# Side-chain changes in a minibinder against an Fe2OG dioxygenase domain-containing protein

The starting design was a 63-residue minibinder with two helices and a C-terminal loop, modelled against an Fe2OG dioxygenase domain-containing protein.

Starting design: STEEFNSLMAQYHAAFAELVASDTDGDVTDAERSAIKRRIIDLYKQTKKAQWEMLYGDRGFEF

Target: MVSGSHFLEVNSFQKLIDTPFSGNVNAIGWRRELRGDFEEIAQKINQTDNITVVSARELGSLSLSPEGKMAREIILKDLQLLTDYGADPVLNLINHYEEDDFFFPTDVYSWHVDRSPIATDTFLCTYFGDSSEIISNESTIQKILIPEIRNQLERLYDGPEEGFNDFVAENFFDLHYEKTPGVKPFQLGIGHLWRLATDNPESPVLPCVHRAPRELTGPRLLLIC

Predicted starting complex, target first:
């Protein structure tokens, strides 16, 4: 069981949703030892692209071993738990996320926060593959504060000076971060269900800076909402 | 789709190159430069929407 300065681990779904974010803590994980063969599920999903959105019906149609059936029931229960809570979870099989190169990288492999117009959190669980990483906010700097990046955004902005910050926020350029050199990220791990603070109007804490892993050990089987 | 994303990224890069070239082209008006900037932002938004749809399918959140 690991606790850090910016995250906590709990032992139940109820504690996961009920424990408030406070102070520097903006990530809460339900630590679990899952049984079953999640690799079998990842291998049997019919891939349609680099990212495959897997419906509950498609998941239910898989011909699975007893250990695969056990894994399927865990995923289905997690999907149901989050749906009953009021979230809108999806199950993805990910070979590779699309990388971008806009004004700076804004894809999920870069350090970023999620933003929402309403009070909602990000949930995620990696059942197979590599897990996401998180890092404390004090170990980062927003990319829009980096002079080269700011200059590129200023070139693109075509309005009065006092409107620049609204332009940045309206287009979500302020969601991306650079990690302080030498700081080691925390791995969220396999099978644990995490709740991450988003940038939203009611959040009592700074949003959780996180990134997706490179897919080094095979396709990633990920629940997210 | 990956194909849609790649197409949008290529259009973005072409529009951004057009903007950069306009800085030294005296034949490009301020209005024309502003139109290029608006196209770049529109392409960015379309690309982010395509990325979102690959993650969540046909879910209702907007960029």

The first helix lay along the target loop from Glu98 to Phe103, where acidic residues precede two phenylalanines. The second contacted target Phe102, Leu156, Phe167 and Phe173, while the binder's tail reached target Asp88 and Phe172. All structures and outcomes were computational predictions, with no confirmation by experiment. Each variant was compared with the parent sequence, the best design at that point.

## 1. Phe5Tyr/Ile40Tyr

Phe5Tyr/Ile40Tyr was predicted to be tolerated, without gain, and was not retained. Binder residue 5 largely withdrew from target Glu98, Glu99 and Asp100. Residue 40 left target Leu156 to pack against Phe102 and hydrogen-bond to the Asp101 backbone. The binder shifted, and its new contacts may have offset those lost.

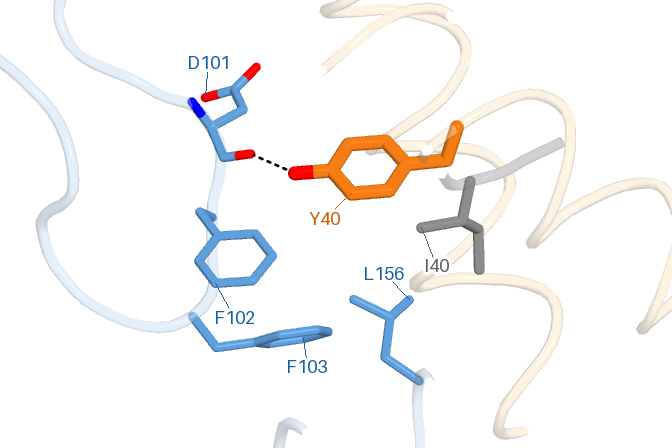
Ile40Tyr with target Asp101, Phe102, Phe103 and Leu156, showing the old side chain in gray, the new in orange and target residues in blue. Here and below, any dashes link polar atoms that lie close in one sampled model; the text counts only contacts that most of the models share.

## 2. Tyr44Ala/Lys48His

Tyr44Ala/Lys48His, in the second helix, was computed to be unfavorable. Alanine still touched target Phe102 but lost the tyrosine's contacts with Phe173 and the Asn171 backbone. Histidine made no stable contact, whereas lysine had formed a salt bridge with target Asp100 and hydrogen bonds with Thr106. Either loss of reach could explain the decline.

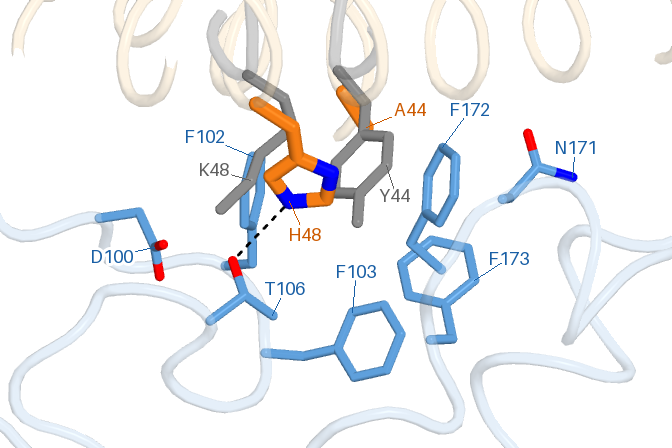
Tyr44Ala/Lys48His with target Asp100, Phe102, Thr106, Asn171 and Phe173.

## 3. Tyr12Leu/Ile40Gln

The variant Tyr12Leu/Ile40Gln was predicted to be damaging. Leucine kept only Phe102 of the two target phenylalanines that tyrosine had touched. Glutamine retained target Leu156 and added Phe102, but placed a polar amide against nonpolar side chains. Both changes plausibly suited this hydrophobic patch less well.

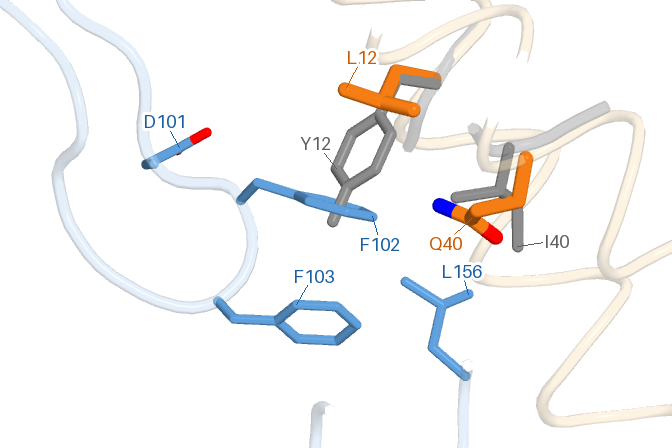
Tyr12Leu/Ile40Gln with target Phe102, Phe103 and Leu156.

## 4. Thr2Asn/Lys45Phe

Thr2Asn/Lys45Phe was computed to be neutral, leaving the parent sequence in place. Near the binder's N-terminus, asparagine lost the threonine's hydrogen bonds to target Asp49 and Glu98. Phenylalanine packed against target Asn171 and Phe172, where lysine had only grazed Asn171, perhaps compensating.

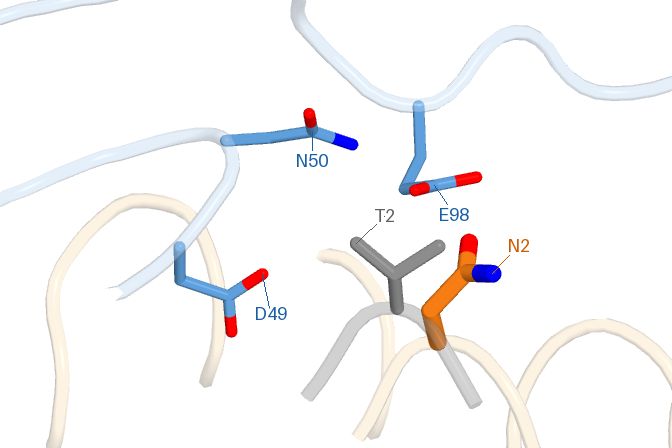
Thr2Asn with target Asp49, Asn50 and Glu98.

## 5. Asp23Glu/Leu55Val

Asp23Glu/Leu55Val was predicted to be advantageous and became the parent sequence. Glutamate, one methylene longer than aspartate, turned a marginal contact with target Arg155 into packing and a salt bridge. Valine preserved the leucine's contact with target Tyr97 and its backbone hydrogen bond to Asn92. The salt bridge was the clearest difference, but neither change was tested alone.

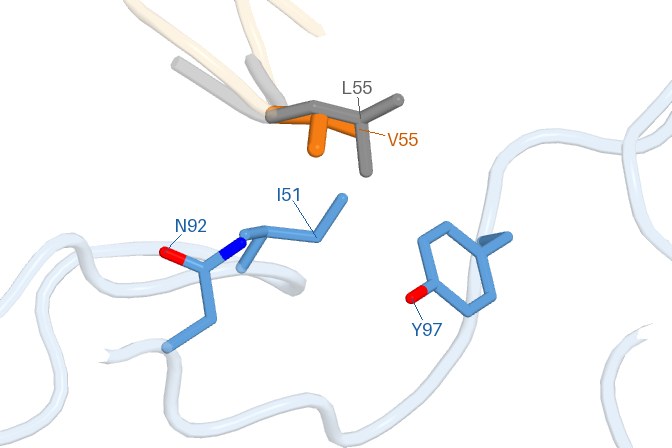
Leu55Val with target Ile51, Asn92 and Tyr97.

## 6. Glu23Arg/Arg59Lys

Glu23Arg/Arg59Lys was predicted to be tolerated but was not adopted. Binder residue 23 now placed a like charge near target Arg155, while lysine in the tail maintained the salt bridge to target Asp88. The tail also gained contacts with target Asp114, Arg115 and Ser116. Either these compensated or the Arg155 salt bridge contributed little.

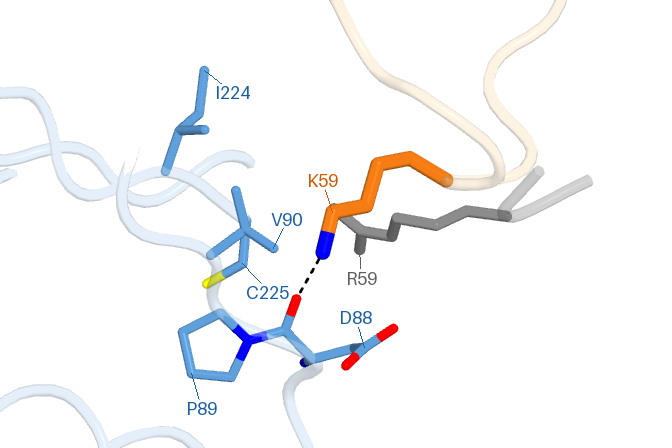
Arg59Lys with target Asp88, Pro89 and Val90.

## 7. His13Lys/Phe16Trp

In the first helix, His13Lys/Phe16Trp was computed to be neutral and was set aside. Lysine replaced the histidine's hydrogen bonds to target Asp101 with a salt bridge, and the larger tryptophan reached target Phe103 as well as Leu156. Both pairings were chemically reasonable, and the contacts did not explain the absence of a gain.

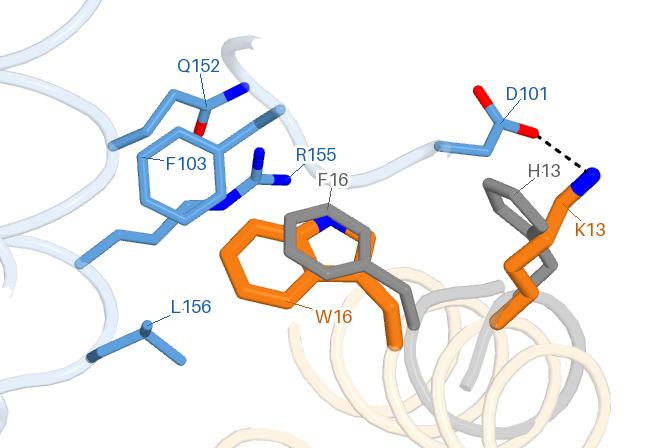
His13Lys/Phe16Trp with target Asp101, Phe103 and Leu156.

## 8. Asn6Lys/Ser34Lys

With Asn6Lys/Ser34Lys, the prediction was essentially unchanged and the parent sequence stood. Binder residue 6 remained at the fringe of target Glu98. Residue 34 exchanged a hydrogen bond to target Asp158 for packing, while binder Lys37 lost its salt bridge to that aspartate. The added positive charges thus produced no new ion pair.

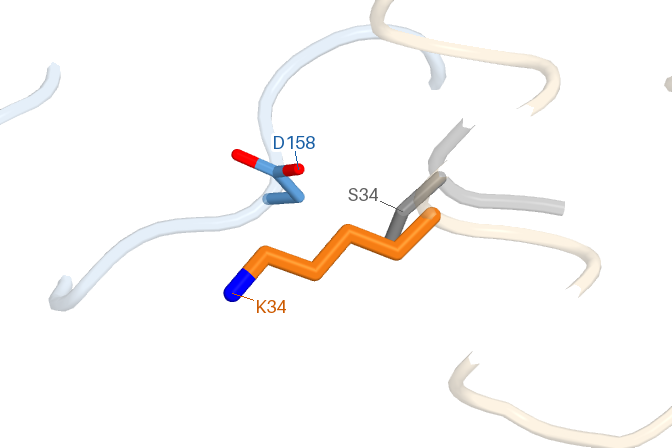
Ser34Lys with target Asp158.

## 9. Thr2Ser/Met54Gln

Thr2Ser/Met54Gln was computed to be favorable, and both changes were carried forward. Serine kept the hydrogen bond to target Glu98 but lost that to target Asp49. Glutamine lay against target Ile51, whereas methionine had touched target Glu98. Binder Trp52 also gained contacts with target Thr106 and Asp107, so the benefit may have been partly indirect.

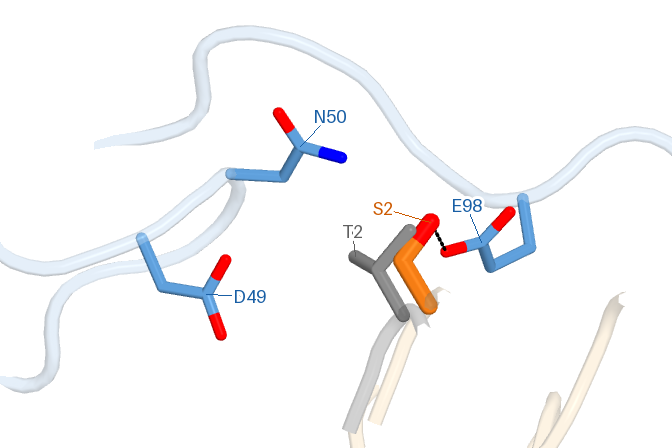
Thr2Ser with target Asp49, Asn50 and Glu98.

## 10. Ser2His/Trp52Phe

Ser2His/Trp52Phe was predicted to be severely damaging. Histidine preserved the hydrogen bond to target Glu98. Tryptophan had hydrogen-bonded to the target Thr106 backbone and packed against Asp107, Val108 and His112, but phenylalanine held none of these contacts. Its smaller ring, lacking a hydrogen-bond donor, was the likelier cause.

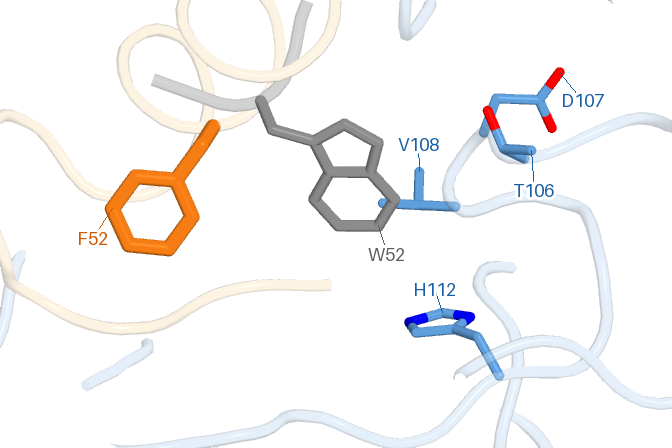
Trp52Phe with target Thr106, Asp107, Val108 and His112.

## 11. Met9Trp/Tyr56His

A strongly unfavorable effect was computed for Met9Trp/Tyr56His. Like methionine, tryptophan touched target Asp100, Asp101 and Phe102, but neighboring binder residues Phe5 and His13 lost contacts with that loop, suggesting crowding. Binder residue 56 lost its hydrogen bond and packing with target Asp114 and rested against Ile224 instead. Either change could have been responsible.

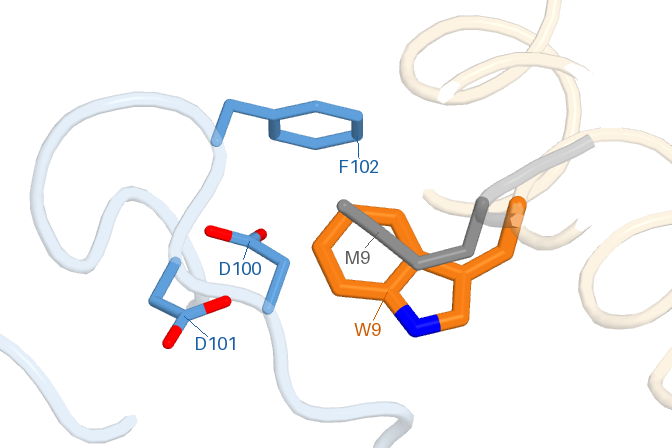
Met9Trp with target Asp100, Asp101 and Phe102.

## 12. Glu23Gln/Lys48Glu

Glu23Gln/Lys48Glu was predicted to be highly damaging. Binder residue 23 disengaged from target Arg155. Residue 48 still hydrogen-bonded to target Thr106 but lost its contacts with the Thr106 backbone and Phe102. Since a variant with arginine at position 23 had been tolerated, the more probable cause was the new negative charge near the target's acidic loop.

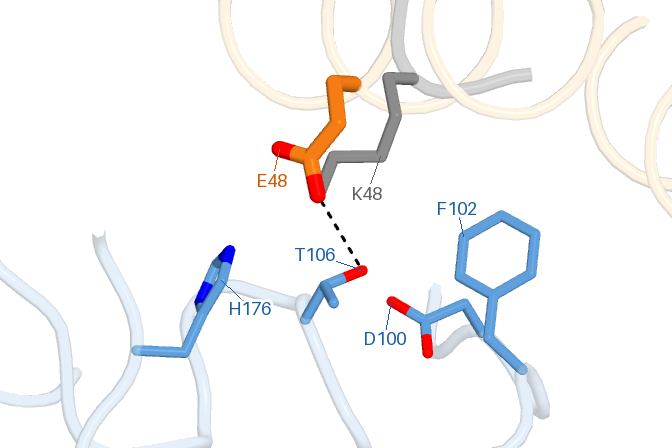
Lys48Glu with target Asp100, Phe102 and Thr106.

## 13. His13Tyr/Tyr56Arg

His13Tyr/Tyr56Arg was computed to be unfavorable. Binder Tyr13 hydrogen-bonded to the side chain of target Asp101 but, unlike histidine, not to its backbone. Arginine replaced a hydrogen bond to target Asp114 with a salt bridge and also reached Thr122, Ile224 and Cys225. These additions may have been outweighed along the first helix, where binder Phe5 and Met9 lost contact with target Asp100.

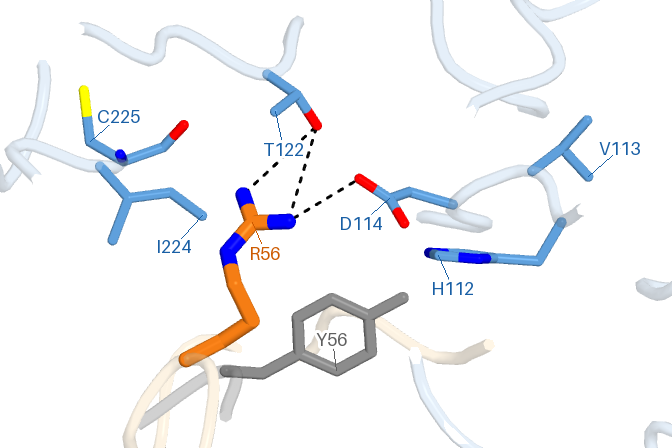
Tyr56Arg with target Asp114, Thr122, Ile224 and Cys225.

## 14. Lys45Thr/Gln54Trp

The pair Lys45Thr/Gln54Trp was predicted to be damaging. The shorter threonine lost the lysine's hydrogen bond to target Asn171, and tryptophan gave up the glutamine's packing against target Ile51 without finding a lasting partner. Nearby, binder Trp52 lost contacts with target Thr106 and Asp107, which may have added to the cost.

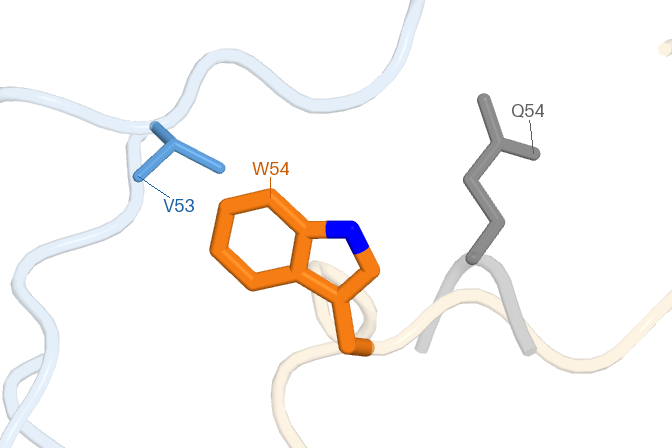
Gln54Trp with target Val53, the old binder superimposed on the new pose.

## 15. Leu19Arg/Phe61Met

Leu19Arg/Phe61Met was computed to be strongly unfavorable. Arginine lost the leucine's faint contacts with target Arg155 and Leu156, possibly through charge repulsion. In the tail, methionine retained target Asp114, Ser116 and Thr198 but not Thr120. The binder shifted and its N-terminal end lost contact with target Glu98, a rearrangement that could not be assigned to either change.

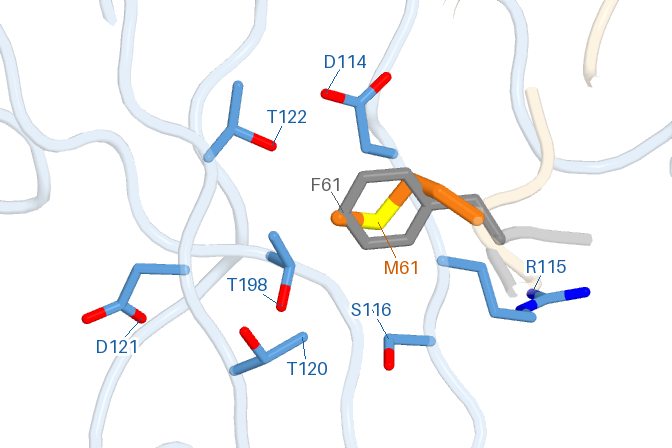
Phe61Met with target Asp114, Ser116, Thr120 and Thr198.

## 16. Glu62Asp/Phe63Met

At the C-terminus, Glu62Asp/Phe63Met was predicted to be damaging. The shorter aspartate kept target Pro117 and Phe172 but lost both packing and a backbone-to-backbone hydrogen bond with Arg115. Methionine packed against target Phe172, which phenylalanine had only brushed. This apparently did not offset the losses, which extended to contacts made by binder Trp52.

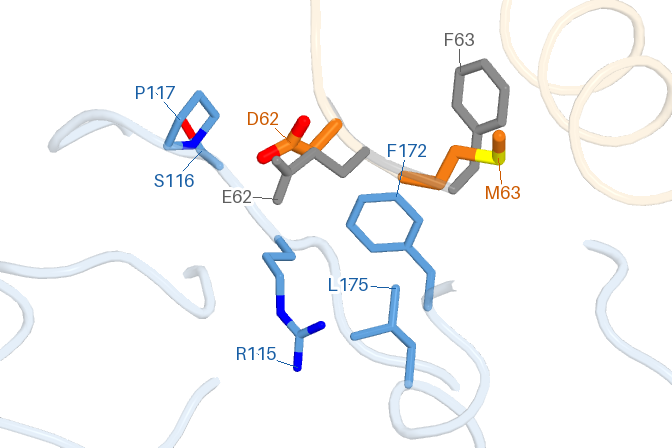
Glu62Asp/Phe63Met with target Arg115, Pro117 and Phe172.

## 17. Lys37Gln/Glu62Trp

Lys37Gln/Glu62Trp was predicted to be advantageous and was retained. Glutamine kept the contacts with target Leu156 and the Arg155 backbone, while binder Arg38 took over the salt bridge to target Asp158. Tryptophan preserved the backbone hydrogen bond to target Arg115 and added Ser116 to the packing against Arg115, Pro117 and Phe172. Its broad ring may have covered this surface better, although its contribution was not isolated.

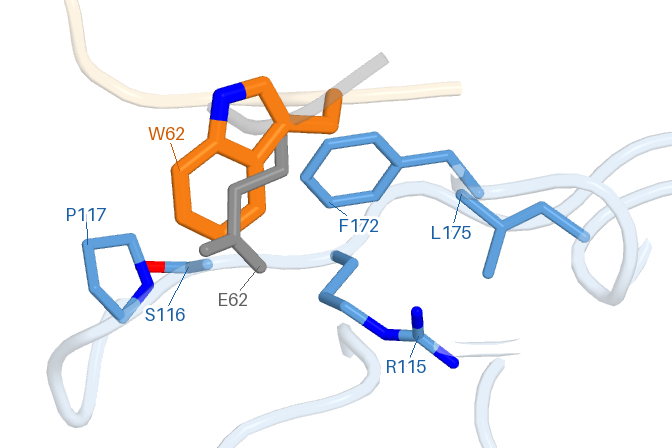
Glu62Trp with target Arg115, Ser116, Pro117 and Phe172.

## The resulting design and the target's preferences

The best design carried Thr2Ser/Asp23Glu/Lys37Gln/Met54Gln/Leu55Val/Glu62Trp and was computed to be far more favorable than the start, with a confidently predicted interface.

Final design: SSEEFNSLMAQYHAAFAELVASETDGDVTDAERSAIQRRIIDLYKQTKKAQWEQVYGDRGFWF

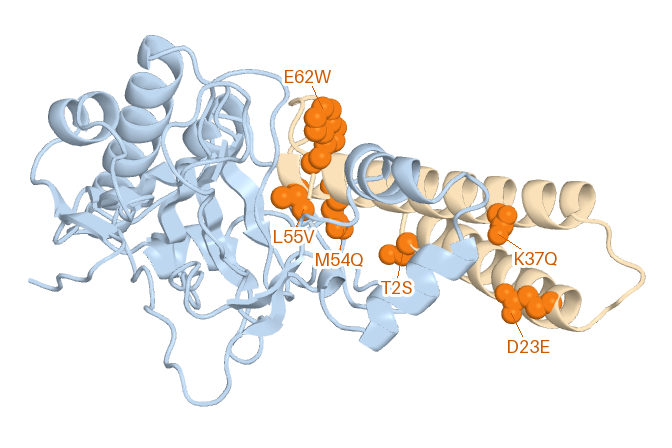
The final complex, with the target in pale blue, the binder in pale orange and side chains that differ from the start as orange spheres.

Because changes came in pairs, preferences at single positions remained inferences. Against the target's hydrophobic patch of Phe102, Phe103, Leu156 and Phe173, the predictions favored aromatic side chains at binder positions 12, 16 and 44, supported by isoleucines at 40 and 41. Along the target's acidic loop and Thr106, they favored binder Phe5, Met9, His13 and the long, positive Lys48.

Toward the binder's C-terminus, the preferred combination was Trp52, Gln54, Val55 and Tyr56, followed by aromatic residues at 61 and 62, with the backbone of 62 hydrogen-bonded to target Arg115. Binder Ser2, Glu23 and Gln37 accompanied improvements, although the salt bridge at 23 appeared dispensable.

The predictions weighed most heavily against variants with a negative charge at binder position 48, a smaller ring at 52, tryptophan at 9 together with histidine at 56, or arginine at 19 together with methionine at 61. They also disfavored variants that shortened the side chains at 12, 44 or 62, or that added contacts at one site while loosening the first helix from the target's acidic loop.